A protein surface that mixes acidic side chains with aromatic and aliphatic ones poses a double problem: a binder must cover the nonpolar patches while giving the nearby charges partners to replace the water they lose. The site here is such a surface, mostly helical, on a toxin from Bacteroidota, and the binder is a nanobody. All structures are computer models, and every effect on binding is a prediction drawn from those models rather than a measurement.

Target sequence, possibly one domain of the toxin: MPKYDFLISIKAKEDLQRIWEYTFENWSENQADDYYLSIVNKIEQICDHPFSGIDCDFIRAGYRKAWIKSHVIFYRLASNHTIEIIRILHQKQDVNPDLFL

Starting nanobody: QVQLQESGGGLVQAGGSLRLSCAVSGSISGILFRDWYRQAPGKQRELVASLNAFGIVKYADSVKGRFTITRDNAKNTVYLQMNSLKPEDTAVYYCHAREQSRYNRDYLEKYWGQGTQVTVSS

A model of the two together, with the target as the first chain:
């Protein structure tokens, strides 16, 4: 089976950086690295199984979500066997369409 | 294996600038972080700047606005541009890389350069 590649949106890069910085400042570099790596590994798992996430059509058609630790990765399948990582939001964050503009 | 070699350290007057370089050789595809650390005499080694695989940077508060980390993918080189240098910036500066292990994907392997001395005179 062909593996999907991924692209990460500007907002998702900022989300990931914010998660890393928060963990670094409140705990340690090792914990921040571990959390960052877990998110990277989850993205790779999504690329291996693009349909494993839960459908989020209520936000926007074609969006899916998957959990990692305390966060939710929102993504979509784009053309050319590519996953686009849209946002990485805390699981307790109120989710509305404006977060995906 | 990743190998790191720093250059560009030296003696500079306060208010001056230096650019440190770190040549990165070996397999580089798994590197998730490229960092600069520093260690002043009698102090713990501290993070100065970190650049992740997606191009997002973190700076220590003490260097924000004065230091800039960048990379040149064609040369496999990481730079630290240091402007408005202060005597408190005097330290050995270390290039550091953190690579996702090919044997255990949940583990980061860490590599260190030998360090380059930066001395800022008043």
């Amino acid at each position: 089976m062909p593996k999907y590649d991924f692209l990460i949106s500007i907002k998702a890069k900022e989300d990931l950086q914010r998660i890393w910085e928060y963990t670094f400042e409140n705990w340690s570099e090792n914990q921040a690295d571990d959390y960052y790596l877990s998110i990277v590994n989850k993205i790779e798992q999504i690329c291996d199984h693009p349909f494993s996430g839960i459908d989020c059509d209520f936000i926007r058609a074609g969006y899916r979500k998957a959990w990692i630790k305390s966060h939710v990765i929102f993504y979509r399948l784009a053309s050319n066997h590519t996953i686009e990582i849209i946002r990485i939001l805390h699981q307790k964050q109120d989710v509305n369409p404006d977060l995906f503009l | 294996q990743v190998q790191l070699q720093e250059s560009g350290g030296g003696l500079v007057q306060a208010g001056g600038s230096l650019r440190l370089s770190c040549a990165v050789s070996g397999s580089i595809s798994g590197i998730l972080f490229r960092d600069w650390y520093r260690q002043a005499p009698g102090k713990q080694r501290e993070l100065v700047a970190s650049l992740n695989a997606f191009g997002i940077v973190k700076y220590a508060d003490s260097v924000k606005g004065r230091f800039t980390i960048t990379r040149d993918n064609a040369k496999n080189t990481v730079y630290l541009q240091m402007n408005s240098l202060k005597p408190e910036d005097t330290a050995v500066y270390y290039c550091h890389a953190r690579e996702q292990s090919r044997y255990n994907r949940d583990y980061l392997e860490k590599y260190w350069g030998q360090g380059t001395q930066v001395t800022v005179s008043s």

Residues are numbered sequentially along each chain, without an antibody numbering scheme. Each step makes a mutation in the parent, meaning the best nanobody so far, and is judged against it.

## Step 1: Position 98

Arg98His is predicted to bind much worse. In the parent, this CDR3 arginine forms salt bridges with the toxin's Glu29 and Asp33. Histidine is shorter and mostly uncharged, so it probably cannot serve both carboxylates, although the variant's pose is too uncertain to show this. Arg98 stays.

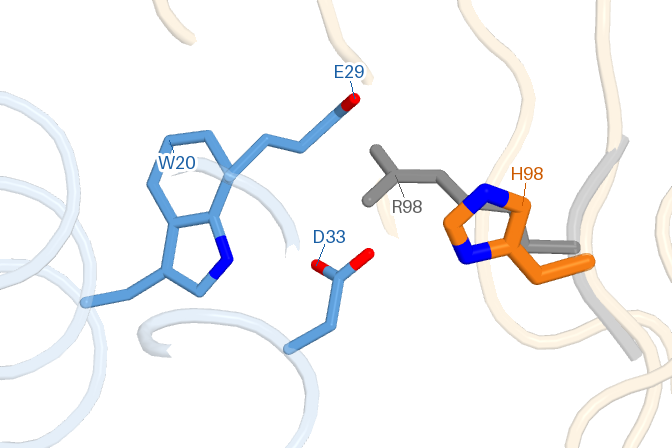
Arg98His laid onto the parent's pose near the toxin's Trp20, Glu29 and Asp33, with the old side chain gray, the new one orange and target residues blue. Dashes in these pictures mark polar contacts in a single prediction; the text counts only contacts that most of the models share.

## Step 2: Position 57

With Val57Leu, predicted binding is weaker. The CDR2 valine hydrogen-bonds to the toxin's Gln17 through its backbone, which leucine could also do in principle. The contacts therefore do not explain the loss, and the variant has no reliable pose. Valine is retained.

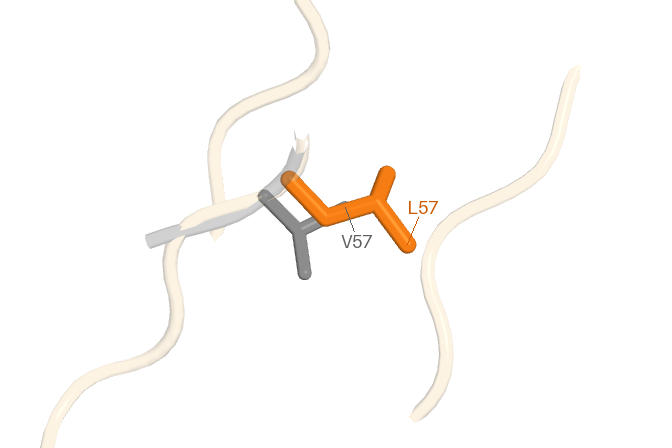
Val57Leu, with no target residue close enough to be drawn.

## Step 3: Position 54

Phe54Ile is disfavored by the calculation. The parent's CDR2 ring lies against the toxin's Phe6, Ile8, Lys13, Leu16 and Tyr36, a largely nonpolar patch. Isoleucine is also hydrophobic, but its smaller, branched shape may cover that patch less well. Its placement is uncertain, and the parent stands.

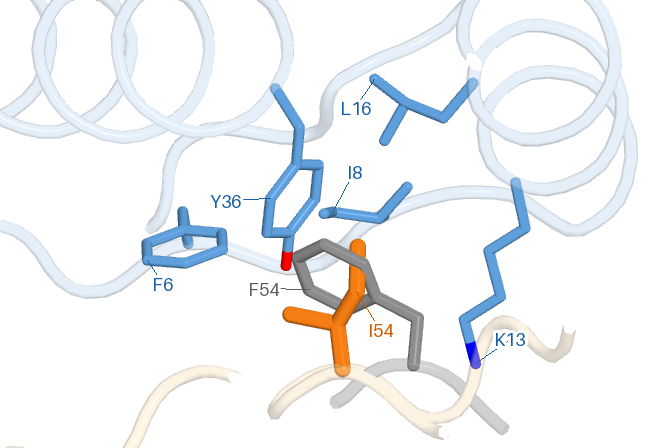
Phe54Ile with the toxin's Phe6, Ile8, Lys13, Leu16 and Tyr36.

## Step 4: Position 54

Phe54Lys makes predicted binding much weaker. No dependable pose emerges, but lysine would replace the ring with a flexible chain and bring a positive charge among nonpolar groups, close to the toxin's Lys13. Both changes are plausibly costly, and the mutation is dropped.

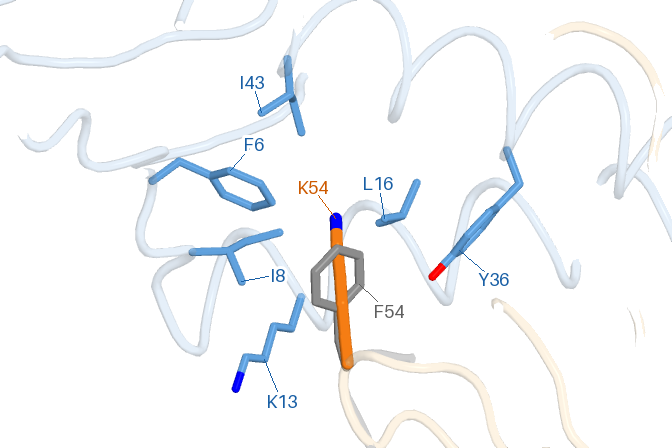
Phe54Lys laid onto the parent's pose, with the toxin's Phe6, Ile8, Lys13, Leu16, Tyr36 and Ile43.

## Step 5: Position 98

The calculation strongly disfavors Arg98Leu. Leucine can form neither of arginine's salt bridges to the toxin's Glu29 and Asp33, and the model cannot settle how the variant docks. Together with the histidine result, this suggests that the position needs a long, positively charged side chain. Arginine remains.

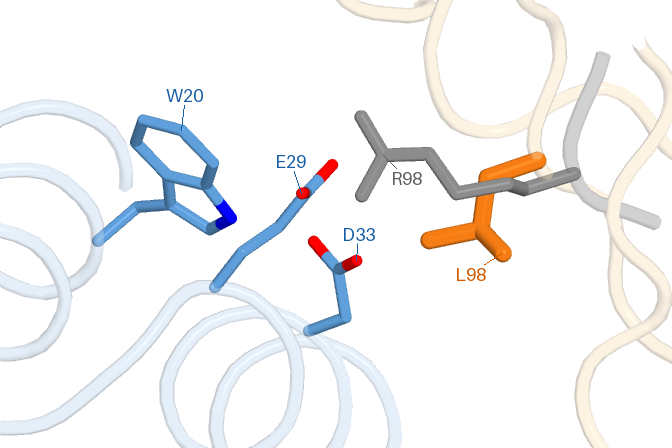
Arg98Leu with the toxin's Trp20, Glu29 and Asp33.

## Step 6: Position 56

Ile56Lys is predicted to bind far worse. The CDR2 isoleucine rests against the toxin's Lys13 and Gln17. Lysine would exchange that compact nonpolar contact for a charge beside Lys13, a likely source of repulsion, though there is no trustworthy pose to confirm it. Ile56 is kept.

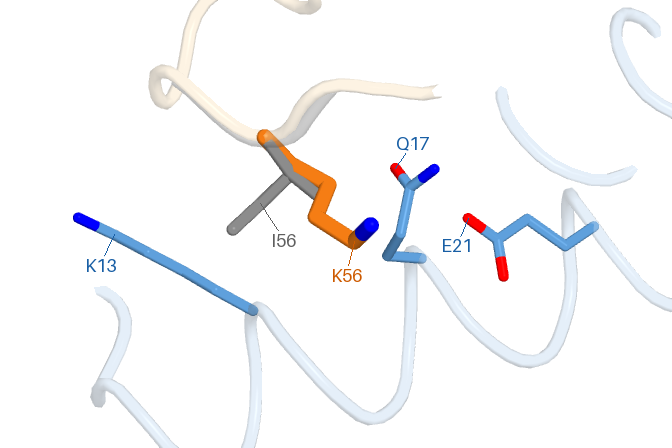
Ile56Lys laid onto the parent's pose, near the toxin's Lys13, Gln17 and Glu21.

## Step 7: Position 54

Phe54Tyr is predicted to bind far better. Of phenylalanine's partners on the toxin, tyrosine keeps Ile8 and Lys13 but not Phe6, Leu16 or Tyr36. Elsewhere, the binder's His96 gains a hydrogen bond to the toxin's Glu29, while its Lys58 loses contact with the toxin's Trp20.

The substitutions at this position point to a preference for an aromatic ring. Why the hydroxyl helps is less clear, since it has no evident hydrogen-bond partner on the toxin; a shift in how the nanobody sits may contribute. This variant becomes the parent.

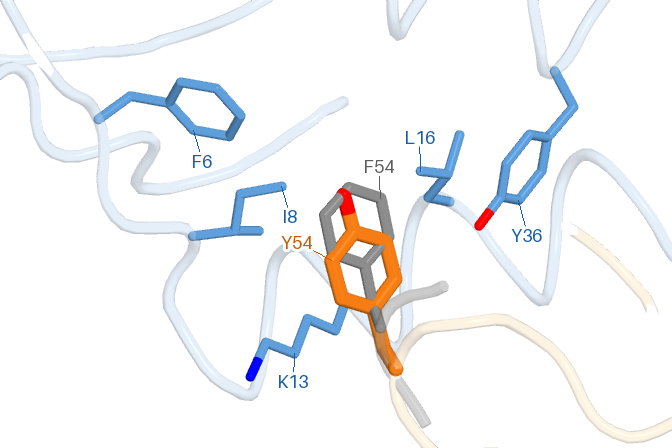
Phe54Tyr with the toxin's Phe6, Ile8, Lys13, Leu16 and Tyr36.

## Step 8: Position 33

Predicted binding is much weaker with Phe33Leu. In the new parent, this CDR1 ring touches the toxin's Trp20, Asp33 and Tyr36. Leucine lacks the broad, flat face that suits aromatic neighbors, which may account for the loss, but its own contacts cannot be assigned reliably. Phenylalanine stays.

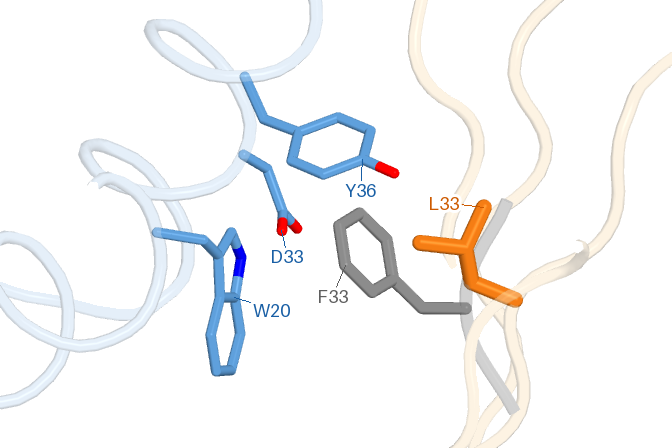
Phe33Leu laid onto the parent's pose, with the toxin's Trp20, Asp33 and Tyr36.

## Step 9: Position 50

Ser50Pro is strongly disfavored by the calculation. The CDR2 serine only grazes the toxin's Trp20, and proline makes no consistent contact with the target. The binder's Leu47 gains contact with Trp20, but its Phe33 loses the toxin's Asp33, and its Lys58 loses both Phe24 and the salt bridge to Glu25. Proline may distort the backbone and so displace other side chains. Serine is retained.

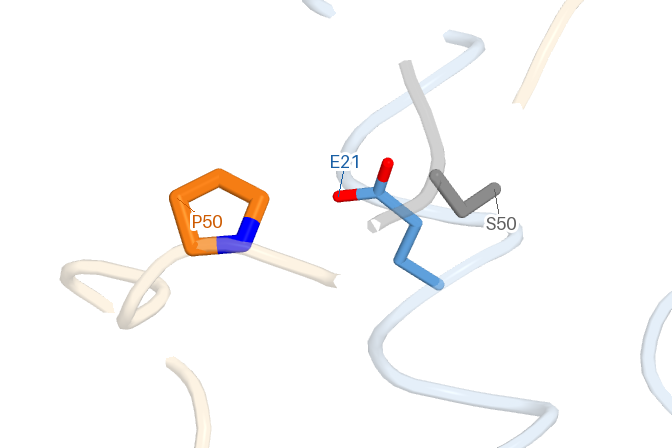
Ser50Pro with the parent laid onto the variant's pose, near the toxin's Glu21.

## Step 10: Position 50

Ser50Glu is predicted to bind much worse. Where a small, neutral serine lay at the edge of the toxin's Trp20, glutamate would have to fit a longer chain and a negative charge. Crowding or loss of hydration could be responsible, but the docking is too uncertain to say. The parent is unchanged.

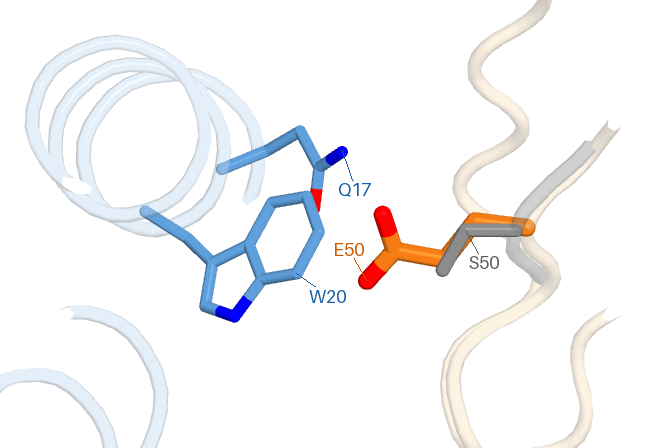
Ser50Glu laid onto the parent's pose, near the toxin's Gln17 and Trp20.

## Step 11: Position 57

Val57Gly greatly weakens predicted binding. In this parent, valine merely brushes the toxin's Glu21, and glycine is similarly marginal near Gln17 and Glu21. The binder's Lys58 regains the toxin's Trp20, but its Phe33 loses Asp33, its His96 loses the hydrogen bond to Glu29, and its Arg98 lies less closely against Glu29. Since leucine was also disfavored, valine's β-branched shape may help hold the CDR2 backbone in place. It stays.

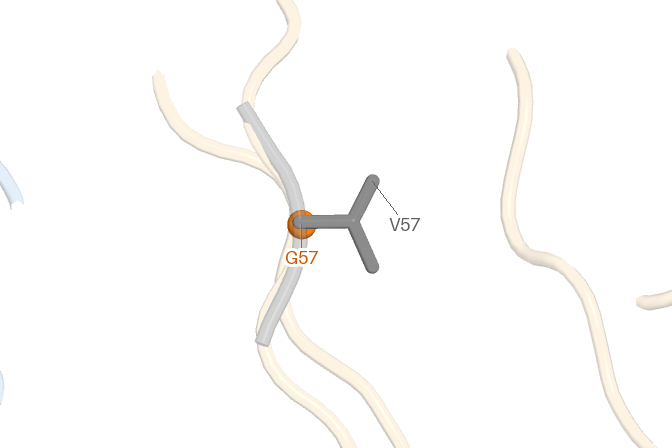
Val57Gly, with no target residue near enough to be shown.

## Step 12: Position 58

Lys58Leu is predicted to bind far worse. This CDR2 lysine lies along the toxin's Glu21 and Phe24 and forms a salt bridge with Glu25, making use of both its hydrocarbon chain and its charged tip. Leucine could supply only the nonpolar part, a likely reason for the loss, though its pose is unresolved. Lysine is kept.

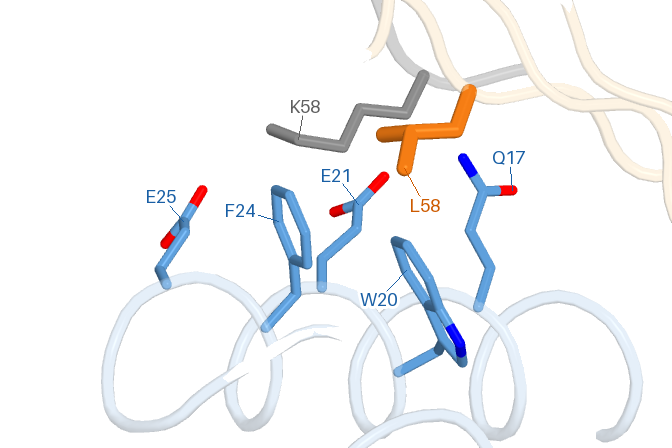
Lys58Leu with the toxin's Gln17, Trp20, Glu21, Phe24 and Glu25.

## Step 13: Position 50

With Ser50Asp, predicted binding is much weaker. Aspartate makes fuller contact with the toxin's Trp20 than serine does, but a carboxylate against an indole ring probably recovers little of the cost of shedding water. More contact need not be better contact. The results at this position suggest a need for a small, neutral residue that leaves the backbone undisturbed, and serine remains.

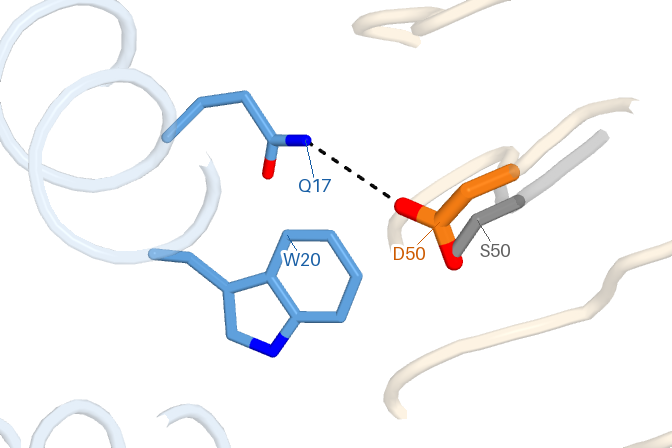
Ser50Asp with the toxin's Gln17 and Trp20.

## Step 14: Position 33

The calculation strongly disfavors Phe33Val. Valine is smaller even than leucine and is unlikely to span the toxin's Trp20, Asp33 and Tyr36 as the ring does. The variant cannot be placed with confidence, but both aliphatic results suggest that hydrophobicity alone is insufficient here. Phe33 is retained.

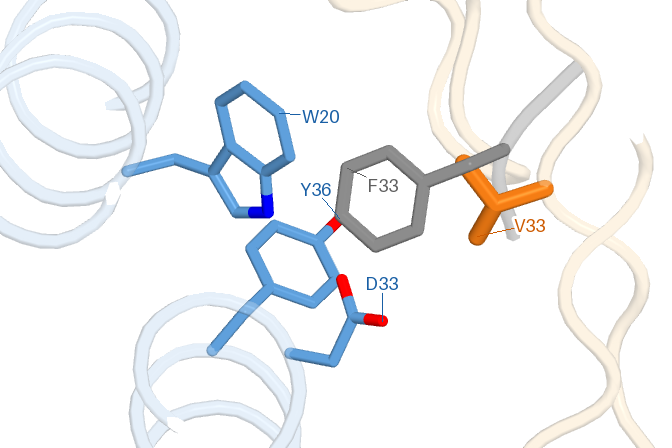
Phe33Val with the toxin's Trp20, Asp33 and Tyr36.

## Step 15: Position 52

Asn52His is predicted to bind much worse. The CDR2 asparagine hydrogen-bonds to the toxin's Gln17. Histidine can also donate and accept hydrogen bonds, but its bulkier ring may not fit the same geometry; the modelled complex is too doubtful to tell. Asparagine stays.

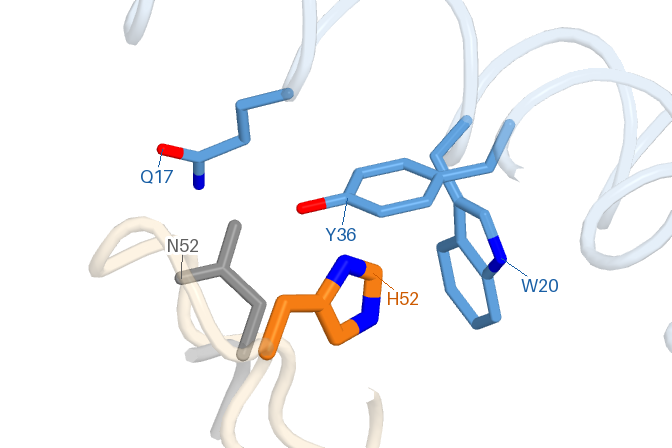
Asn52His with the toxin's Gln17, Trp20 and Tyr36.

## Step 16: Position 100

Gln100Arg is predicted to bind better. The CDR3 glutamine lies against the toxin's Leu37 and hydrogen-bonds to Asn41. Arginine preserves both interactions and adds a salt bridge to Glu44, which plausibly outweighs the loss of a backbone hydrogen bond from the binder's Arg105 to Asn41. The mutation is carried forward.

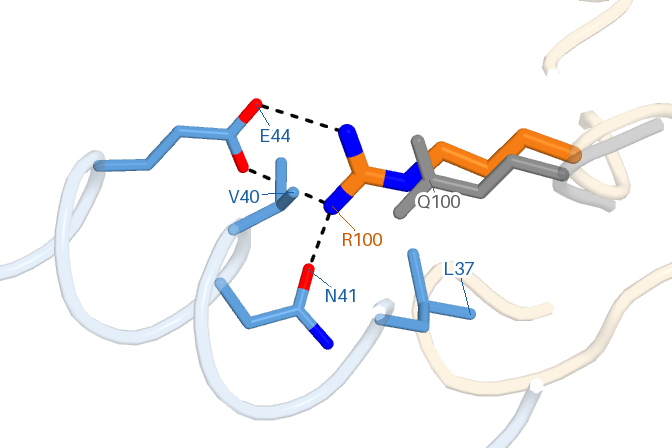
Gln100Arg with the toxin's Leu37, Val40, Asn41 and Glu44.

## What the site asks of a binder

The best design combines Phe54Tyr and Gln100Arg. It is predicted to bind far better than the starting nanobody, with moderate confidence in the modelled interface.

Final nanobody: QVQLQESGGGLVQAGGSLRLSCAVSGSISGILFRDWYRQAPGKQRELVASLNAYGIVKYADSVKGRFTITRDNAKNTVYLQMNSLKPEDTAVYYCHARERSRYNRDYLEKYWGQGTQVTVSS

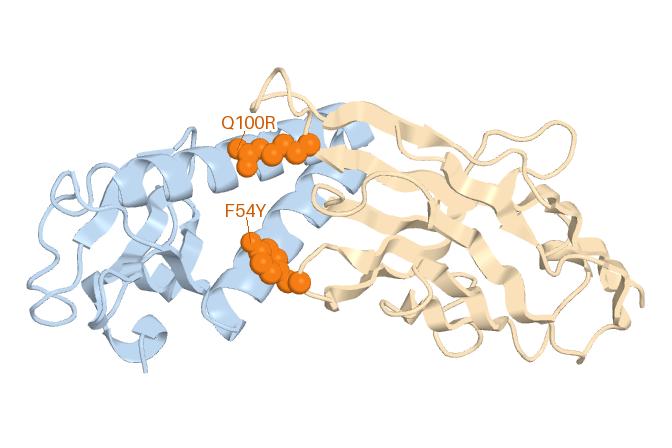
The whole final complex, with the toxin pale blue, the nanobody pale orange and the mutated side chains, Tyr54 and Arg100, as orange spheres.

The predictions favor long, positive side chains opposite the toxin's acids: Arg98 for Glu29 and Asp33, Lys58 for Glu25, and Arg100 for Glu44. The binder's Arg105 and Lys110 add salt bridges in the final model, while its Asp35 sits close to the like charge of the toxin's Glu29; none of these three positions was varied.

The nonpolar patches favor aromatic rings, with the binder's Phe33 against Trp20 and Tyr36, and its Tyr54 against Ile8 and Lys13. Around them, the calculation prefers a nonpolar Ile56, a compact Asn52 to hydrogen-bond with the toxin's Gln17, and Ser50 and Val57, which make little direct contact but appear to support the fit.

The predictions argue against replacing those rings with aliphatic groups, removing the charge at binder position 58 or 98, and putting acids or proline at 50 or glycine or leucine at 57. Positive charge is favored only where it finds a partner: at binder positions 54 and 56, beside the toxin's Lys13, lysine is strongly disfavored.